Mutating a minibinder against a Leifsonia protein

The target is the siderophore-interacting protein C-terminal domain-containing protein from Leifsonia.

Target sequence: MPAHFLLVGDETDLPVLQPLVSRLPVDAYGQIYLEVRDGMDAMIWPVPPGIQVTWLVRGDRHAARGDLAMRAVAAWIDEWMPEAMGEEQAPFVMWLGCRGNTRADAVFGDLGARIESRRAHPGAA

Starting binder sequence: MSKYLSDKELDEYMKKFLKILKKIIDDEEDFKIVEKEVKRQFKESRKRSPGNLTNNERFFLMLYYFFESKQ

Predicted starting complex, target first:
Amino acid sequence: MPAHFLLVGDETDLPVLQPLVSRLPVDAYGQIYLEVRDGMDAMIWPVPPGIQVTWLVRGDRHAARGDLAMRAVAAWIDEWMPEAMGEEQAPFVMWLGCRGNTRADAVFGDLGARIESRRAHPGAA
Amino acid sequence: MSKYLSDKELDEYMKKFLKILKKIIDDEEDFKIVEKEVKRQFKESRKRSPGNLTNNERFFLMLYYFFESKQ
């Protein structure tokens, strides 16, 4: 069962993500959400055809760094994490960045806990 | 009966991640950037939740298994 990538970051994550993403195998599948300030979305990241890169441009002074990425992850959860999934789930491979945004940290931590609880044995503390 | 990751097990996972990453990332500058972040993540995990992997540590483990399965 192929892994499902979710890579989420802002401009502070780009130096770590670019070397990893540029070396993904050709059959990698998933979504990458990159939140950047205006003027940084001109970068082209070569990715395998199964990877969708969505640039989230933070040009609005009302959006704190990480807020757009957090909203994208929330929508992603609604689409890809059905609560009633059965016995078998594709493994998720996730980078959840945007450090310094406490709302993003909370949403990303909750996602990680949901994945852990769905894959952990009953009674895992 | 319950099992959780010890500090030793976390160190072993980190070393396993770095070994694979060094093979995948053949540019020394790129590898050093990623290596520094991997080490920082594992150090932070020990401070906050000893014995548990963070999401980014799981990312590195799953990336290891993904690339291993494609070799």

All structures and binding outcomes described here are computed predictions, not measurements.

1. Problem: Asn55, on the binder's third helix, rests against target Leu96. What does Asn55Lys do? Solution: The candidate ranks about level with the starting design, which remains the running best. The lysine leaves Leu96 to form a salt bridge with target Asp105 and touch target Phe108, apparently an even trade.

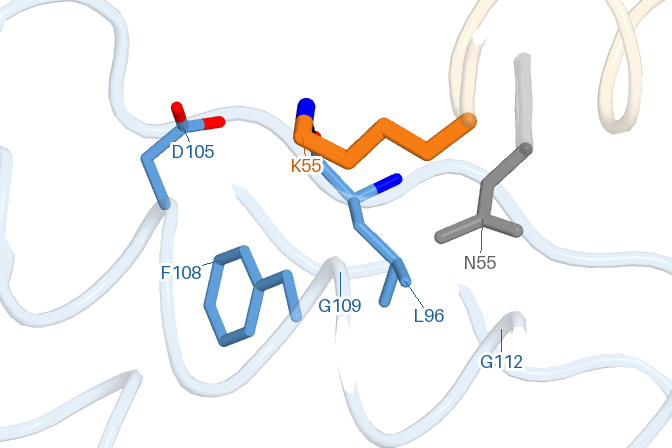
Asn55Lys, with the old side chain gray, the new one orange, and target residues including Leu96, Asp105 and Phe108 blue. Only one of the repeated predictions is pictured each time, with dashes for its possible hydrogen bonds; some don't hold up in repeat predictions, and the text doesn't count them.

2. Problem: Binder loop residue Asp26 forms a salt bridge with target Arg23, and Phe60 on the third helix touches target Leu20 and Trp95. How does Asp26Glu/Phe60Tyr fare? Solution: It ranks lower and is dropped. The binder cannot be placed reliably, so its new contacts are unknown. A hydroxyl may sit poorly on that hydrophobic patch, but the longer acid could also be responsible.

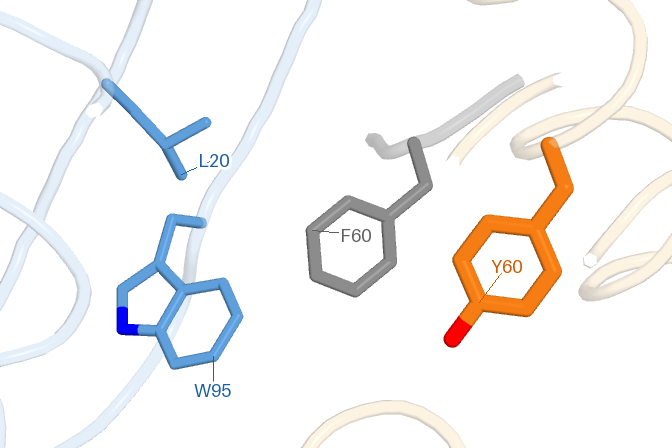
Phe60Tyr laid onto the earlier design's pose, beside target Leu20 and Trp95.

3. Problem: Ile25, in the loop after the binder's first helix, leans on target Arg23. What follows from Ile25Tyr? Solution: The modelled interface deteriorates, and isoleucine stays. No dependable arrangement of the complex emerges, so it is only a guess that the ring is too bulky here.

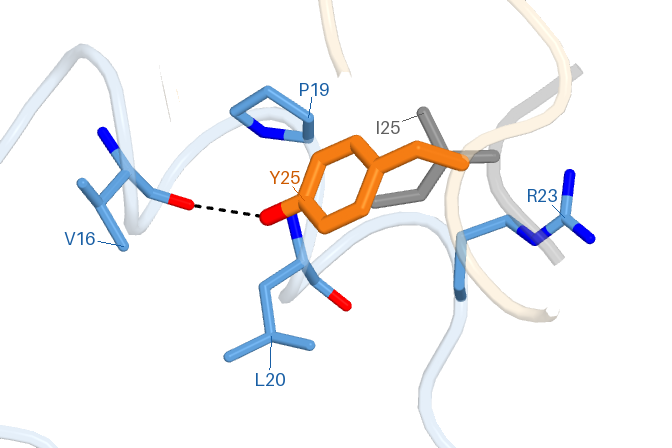
Ile25Tyr with target Val16, Pro19, Leu20 and Arg23.

4. Problem: Phe67, late in the binder's third helix, touches target Pro25. What comes of adding a hydroxyl with Phe67Tyr? Solution: The candidate ranks far higher and becomes the running best. Tyr67 lies against target Arg23 and hydrogen-bonds to its backbone. Binder Leu63 gains contact with target Leu20, while binder Ile25 loses Arg23. The hydroxyl may help this design settle against the target, though the gain need not come from the hydrogen bond itself.

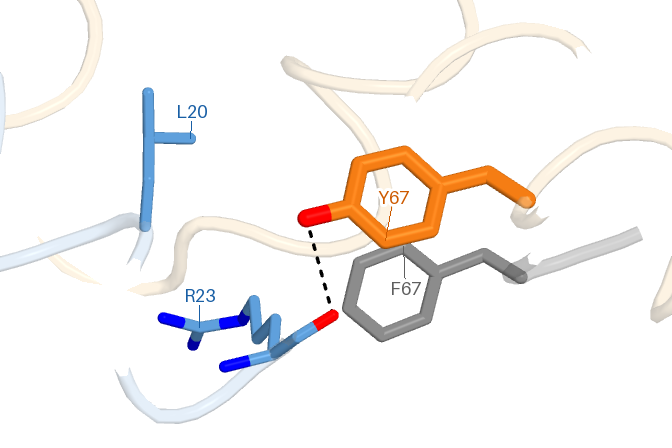
Phe67Tyr near target Leu20 and Arg23, with the old binder laid onto the new pose.

5. Problem: Arg40, on the binder's second helix, touches the like-charged target Arg99. Asn56, on the third, contacts target Trp95 and hydrogen-bonds to the backbone of target Leu96. Where does Arg40His/Asn56Leu rank? Solution: Far lower, so neither mutation is kept. The binder shifts, His40 finds no lasting partner, and Leu56 retains Trp95 without the hydrogen bond. Binder Glu37 and Asn55 lose target Trp95 and Leu96 respectively, although contacts with target Arg23 and Arg99 appear elsewhere. Leucine's side chain cannot hydrogen-bond, which is a plausible cause, but the two mutations are not separated.

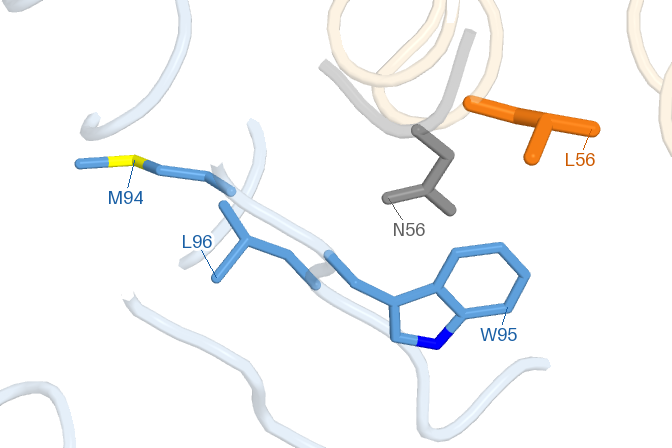
Asn56Leu with target Met94, Trp95 and Leu96.

6. Problem: Met62, midway along the binder's third helix, lies on target strand residues Phe5 and Val93. What is the effect of Met62Tyr? Solution: The modelled interface improves, and Tyr62 joins the running best. It keeps both contacts and adds target Ala3 and Pro25, while binder Phe66 reaches target Leu24. The broad ring probably covers this nonpolar surface more fully than a slender methionine.

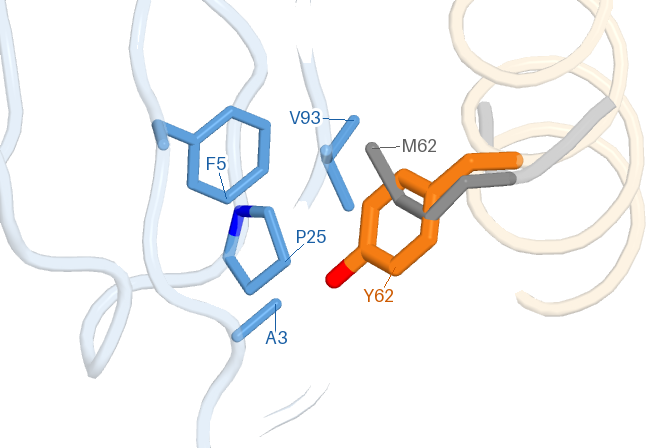
Met62Tyr with target Ala3, Phe5, Pro25 and Val93.

7. Problem: Binder Phe60 now touches only target Trp95. How does Phe60Leu compare? Solution: It ranks lower and is set aside. Leucine still meets Trp95, binder Ile25 regains target Arg23, and target Leu24 passes from binder Phe66 to Phe59. These contacts do not clearly explain the drop; perhaps an aromatic ring fits against tryptophan better than a smaller, branched chain.

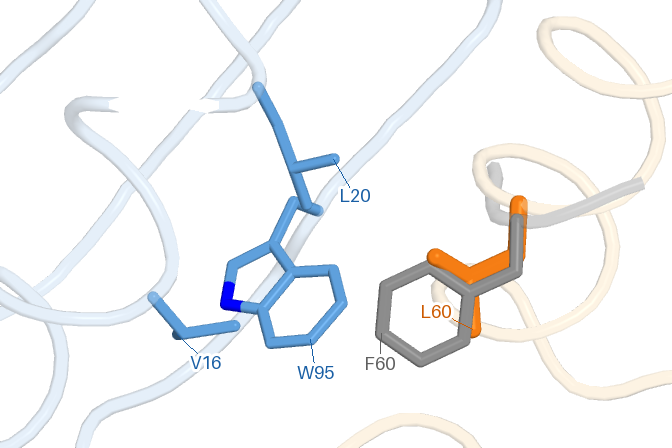
Phe60Leu with target Val16, Leu20 and Trp95.

8. Problem: In the running best, Arg58 on the third helix sits near target Arg119, another positive charge. What does Arg58Tyr bring? Solution: The ranking is essentially unchanged, and arginine stays. Tyrosine removes the like-charge pairing and touches target Arg119, Ala120 and Pro122. These lie near the end of the target chain, where extra contact may be worth little.

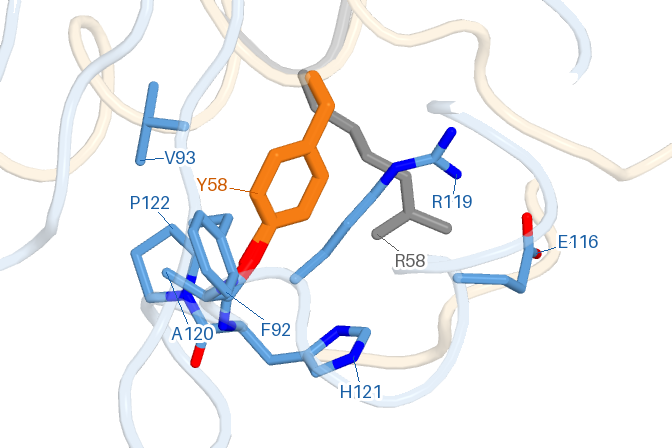
Arg58Tyr with target residues including Glu116, Arg119, Ala120 and Pro122.

9. Problem: Binder Ile25 now touches target Pro19, while Phe59 on the third helix nestles among target Leu7, Leu17, Leu20, Val93 and Trp95. What happens with Ile25Tyr/Phe59Ile? Solution: The modelled interface deteriorates sharply, and the pair is discarded. The binder's position becomes uncertain. Isoleucine may underfill the ring's hydrophobic site, but Ile25Tyr is already unfavorable alone in the starting design, so this candidate cannot apportion the blame.

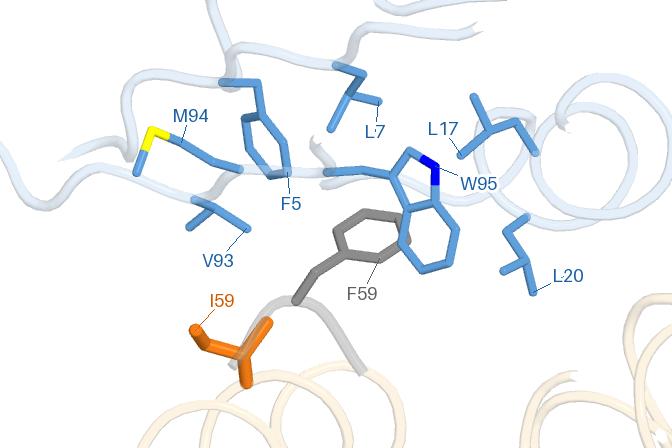
Phe59Ile laid onto the earlier design's pose, with target residues including Leu7, Leu17, Leu20, Val93 and Trp95.

10. Problem: Phe66, on the binder's third helix, meets target loop residues Leu24 and Pro25. Does Phe66Tyr alter the ranking? Solution: Hardly at all, and the running best stands. Tyr66 keeps Pro25, while Leu24 contacts binder Phe59 instead. The hydroxyl finds no hydrogen-bond partner on the target, and either ring seems adequate.

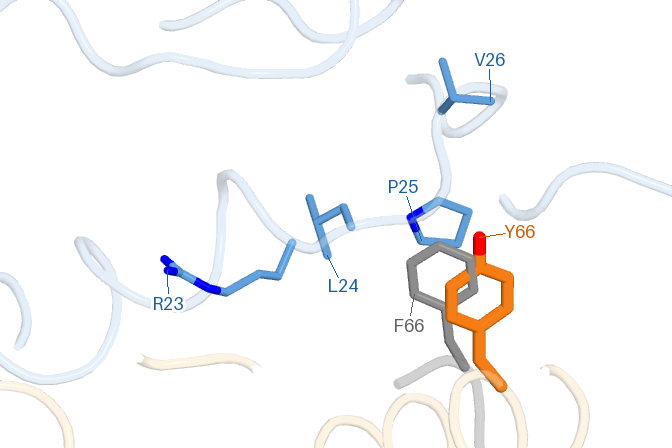
Phe66Tyr with target Arg23, Leu24, Pro25 and Val26.

11. Problem: Binder Arg58 still lies close to target Arg119. What results from the uncharged replacement Arg58Met? Solution: The candidate ranks about the same and is not adopted. Methionine makes no persistent contact with the target. Together with the tyrosine result, this suggests that repulsion from Arg119 costs little.

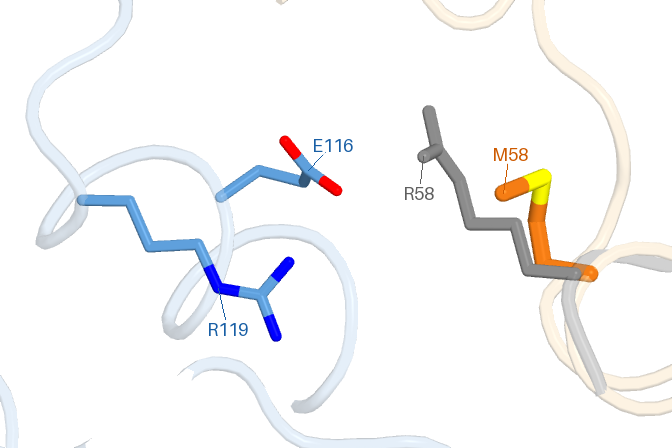
Arg58Met with target Glu116 and Arg119.

12. Problem: Binder Asn56 touches target Trp95 and hydrogen-bonds to the backbone of target Leu96. How does the larger side chain of Asn56Trp fare? Solution: It ranks far lower, so asparagine is retained. No trustworthy placement of the binder is found. Both candidates that replace Asn56 fall steeply, suggesting that a small amide suits this approach to the target backbone better than a bulkier, more hydrophobic group.

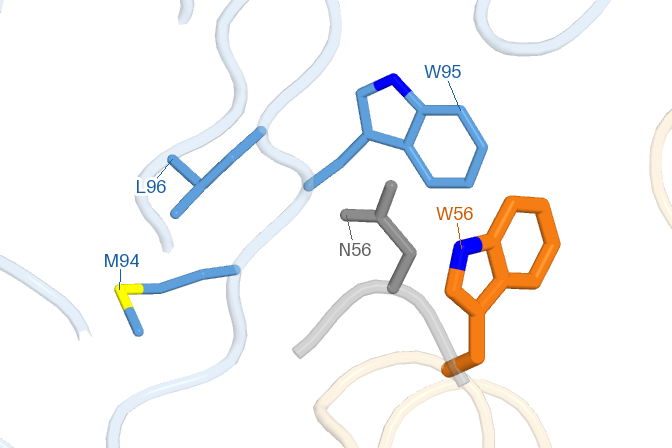
Asn56Trp laid onto the earlier design's pose, with target Met94, Trp95 and Leu96.

13. Problem: Binder Tyr67 rests on target Arg23, and its hydrogen bond now goes to the backbone of target Leu20. What does the reversal Tyr67Phe do? Solution: The modelled interface holds roughly steady, and the running best keeps tyrosine. Phenylalanine loses the hydrogen bond but stays against Arg23. With binder Tyr62 present, the helix may no longer need the hydroxyl to sit this way. A mutation's value can depend on its neighbors.

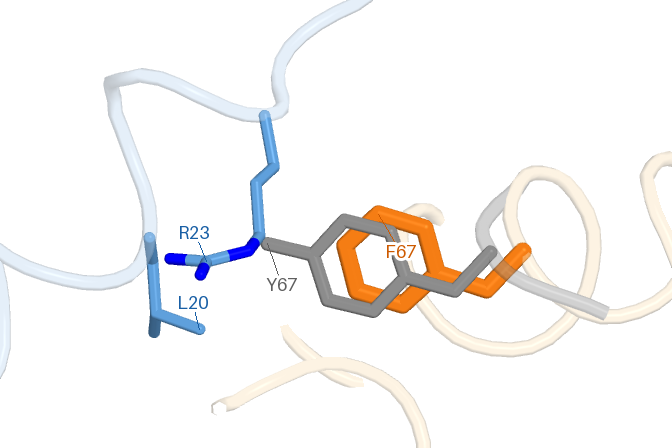
Tyr67Phe with target Leu20 and Arg23.

14. Problem: Binder Phe60 lies against target Trp95. What if Phe60Lys puts a charge there? Solution: The modelled interface deteriorates greatly, and the mutation is rejected. The binder sits differently, with Lys60 making no stable target contact. Losing the ring and having to bury a charge probably both count against the original arrangement.

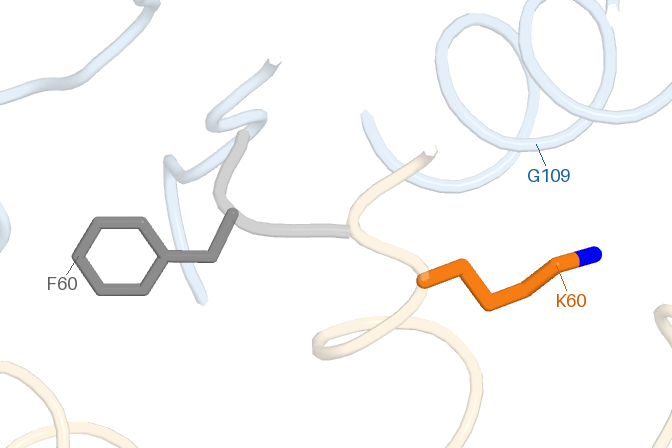
Phe60Lys with target Gly109, the old binder laid onto the new pose.

15. Problem: Binder loop residue Asn52 has no regular target partner, and binder Asn55 touches target Met94 and Leu96. Where does Asn52Pro/Asn55Tyr land? Solution: It ranks higher, and both mutations enter the running best. Tyr55 keeps those contacts, adds target Gly112 and hydrogen-bonds to target Glu116. Binder Glu37 gains a salt bridge with target Arg99. Binder Phe59 trades target Leu20 for Leu24, while binder Gln41 and Phe66 lose target Trp95 and Leu24 respectively. Tyrosine's reach may explain the gain, but Pro52, though it does not engage the target, could stiffen the loop, so neither earns sole credit.

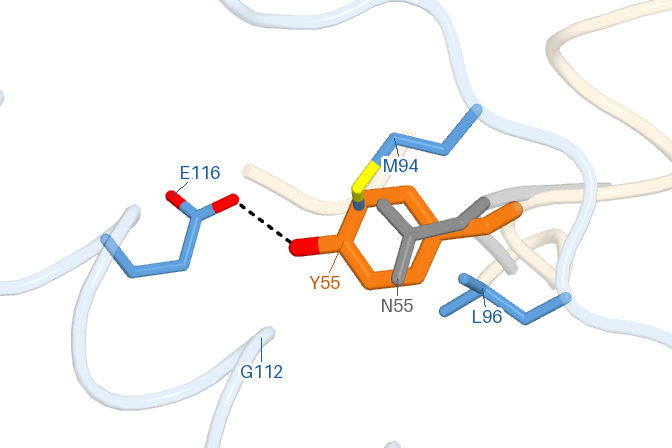
Asn55Tyr with target Met94, Leu96, Gly112 and Glu116.

16. Problem: Binder Phe60 now contacts both Leu20 and Trp95 of the target. How does Phe60Leu behave in this setting? Solution: Again the candidate ranks lower, and phenylalanine remains. Leucine holds only Trp95, and binder Glu37 loses its salt bridge, although binder Gln41 and Phe59 regain target Trp95 and Leu20 respectively. A drop in two backgrounds suggests that hydrophobicity alone is not enough here.

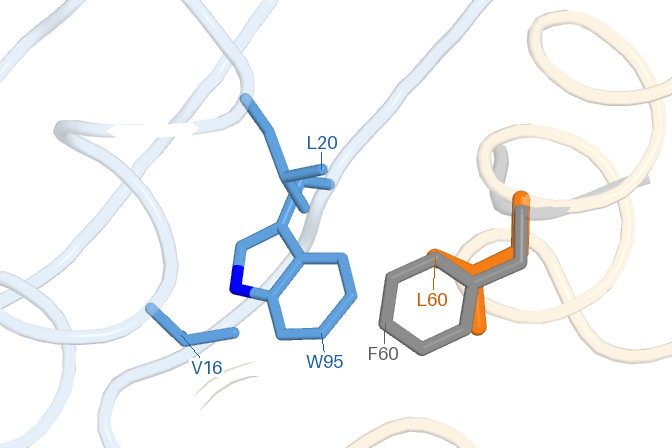
Phe60Leu beside target Val16, Leu20 and Trp95.

17. Problem: In the running best, binder Arg58 forms a salt bridge with target Glu116. What comes of Arg58Asn? Solution: The modelled interface deteriorates, so arginine is kept. Asn58 has no lasting target contact, and binder Tyr55 also loses its hydrogen bond to Glu116. Arginine probably matters now because it has an acidic partner, which it lacks in the background where tyrosine and methionine make no difference. Asparagine's poor fit to helices may also contribute.

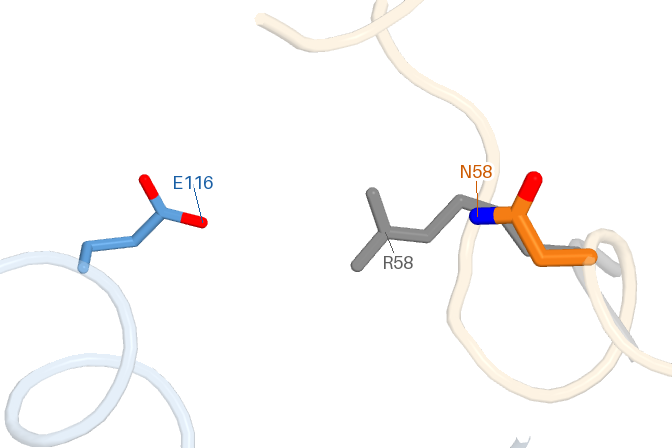
Arg58Asn with target Glu116.

18. Problem: Binder Phe59 is surrounded by target Phe5, Leu7, Leu24, Val93 and Trp95. What does Phe59Ile do by itself? Solution: The candidate ranks far lower, leaving the running best intact. The complex has no reliable predicted arrangement, and this time one mutation is enough to cause that. A shorter, branched side chain probably cannot span the hydrophobic site as the ring does.

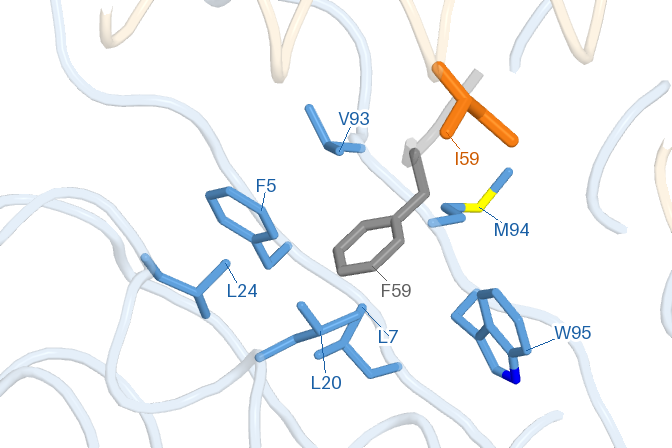
Phe59Ile laid onto the earlier design's pose, with target residues including Phe5, Leu7, Leu24, Val93 and Trp95.

The overall best is candidate 15, carrying Asn52Pro/Asn55Tyr/Met62Tyr/Phe67Tyr. It ranks far higher than the starting design, and its interface is predicted with confidence.

Final binder sequence: MSKYLSDKELDEYMKKFLKILKKIIDDEEDFKIVEKEVKRQFKESRKRSPGPLTYNERFFLYLYYFYESKQ

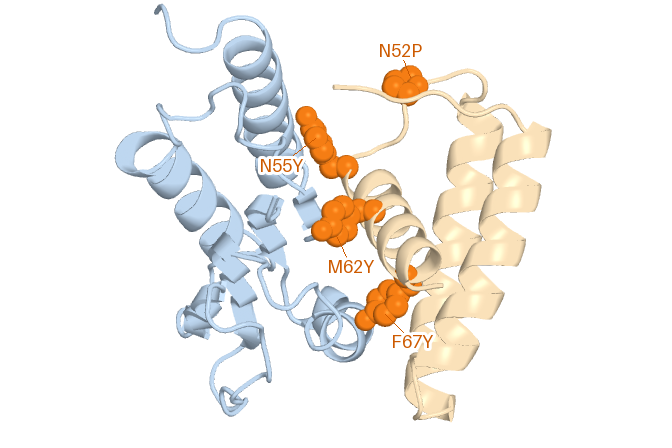
The whole final complex, with the target pale blue, the binder pale orange, and side chains that differ from the start as orange spheres.

What does this target want from a binder? The predictions favor an aromatic face on the third helix, laid over the hydrophobic surface around target Phe5, Leu20, Val93 and Trp95. At its center they favor phenylalanine at binder positions 59 and 60, tyrosine at 62 for wider coverage, and the small Asn56 bonding to the backbone of target Leu96.

Around that center, they favor binder Tyr55 together with Pro52, and Arg58 where it can pair with target Glu116. Binder Tyr67 beside target Arg23 brings a large predicted gain, though phenylalanine does about as well once Tyr62 is present, and either ring serves at position 66. The predictions argue against shrinking binder Phe59 or Phe60, placing a charge at 60, putting a bulky hydrophobic group at 56, or introducing tyrosine at 25.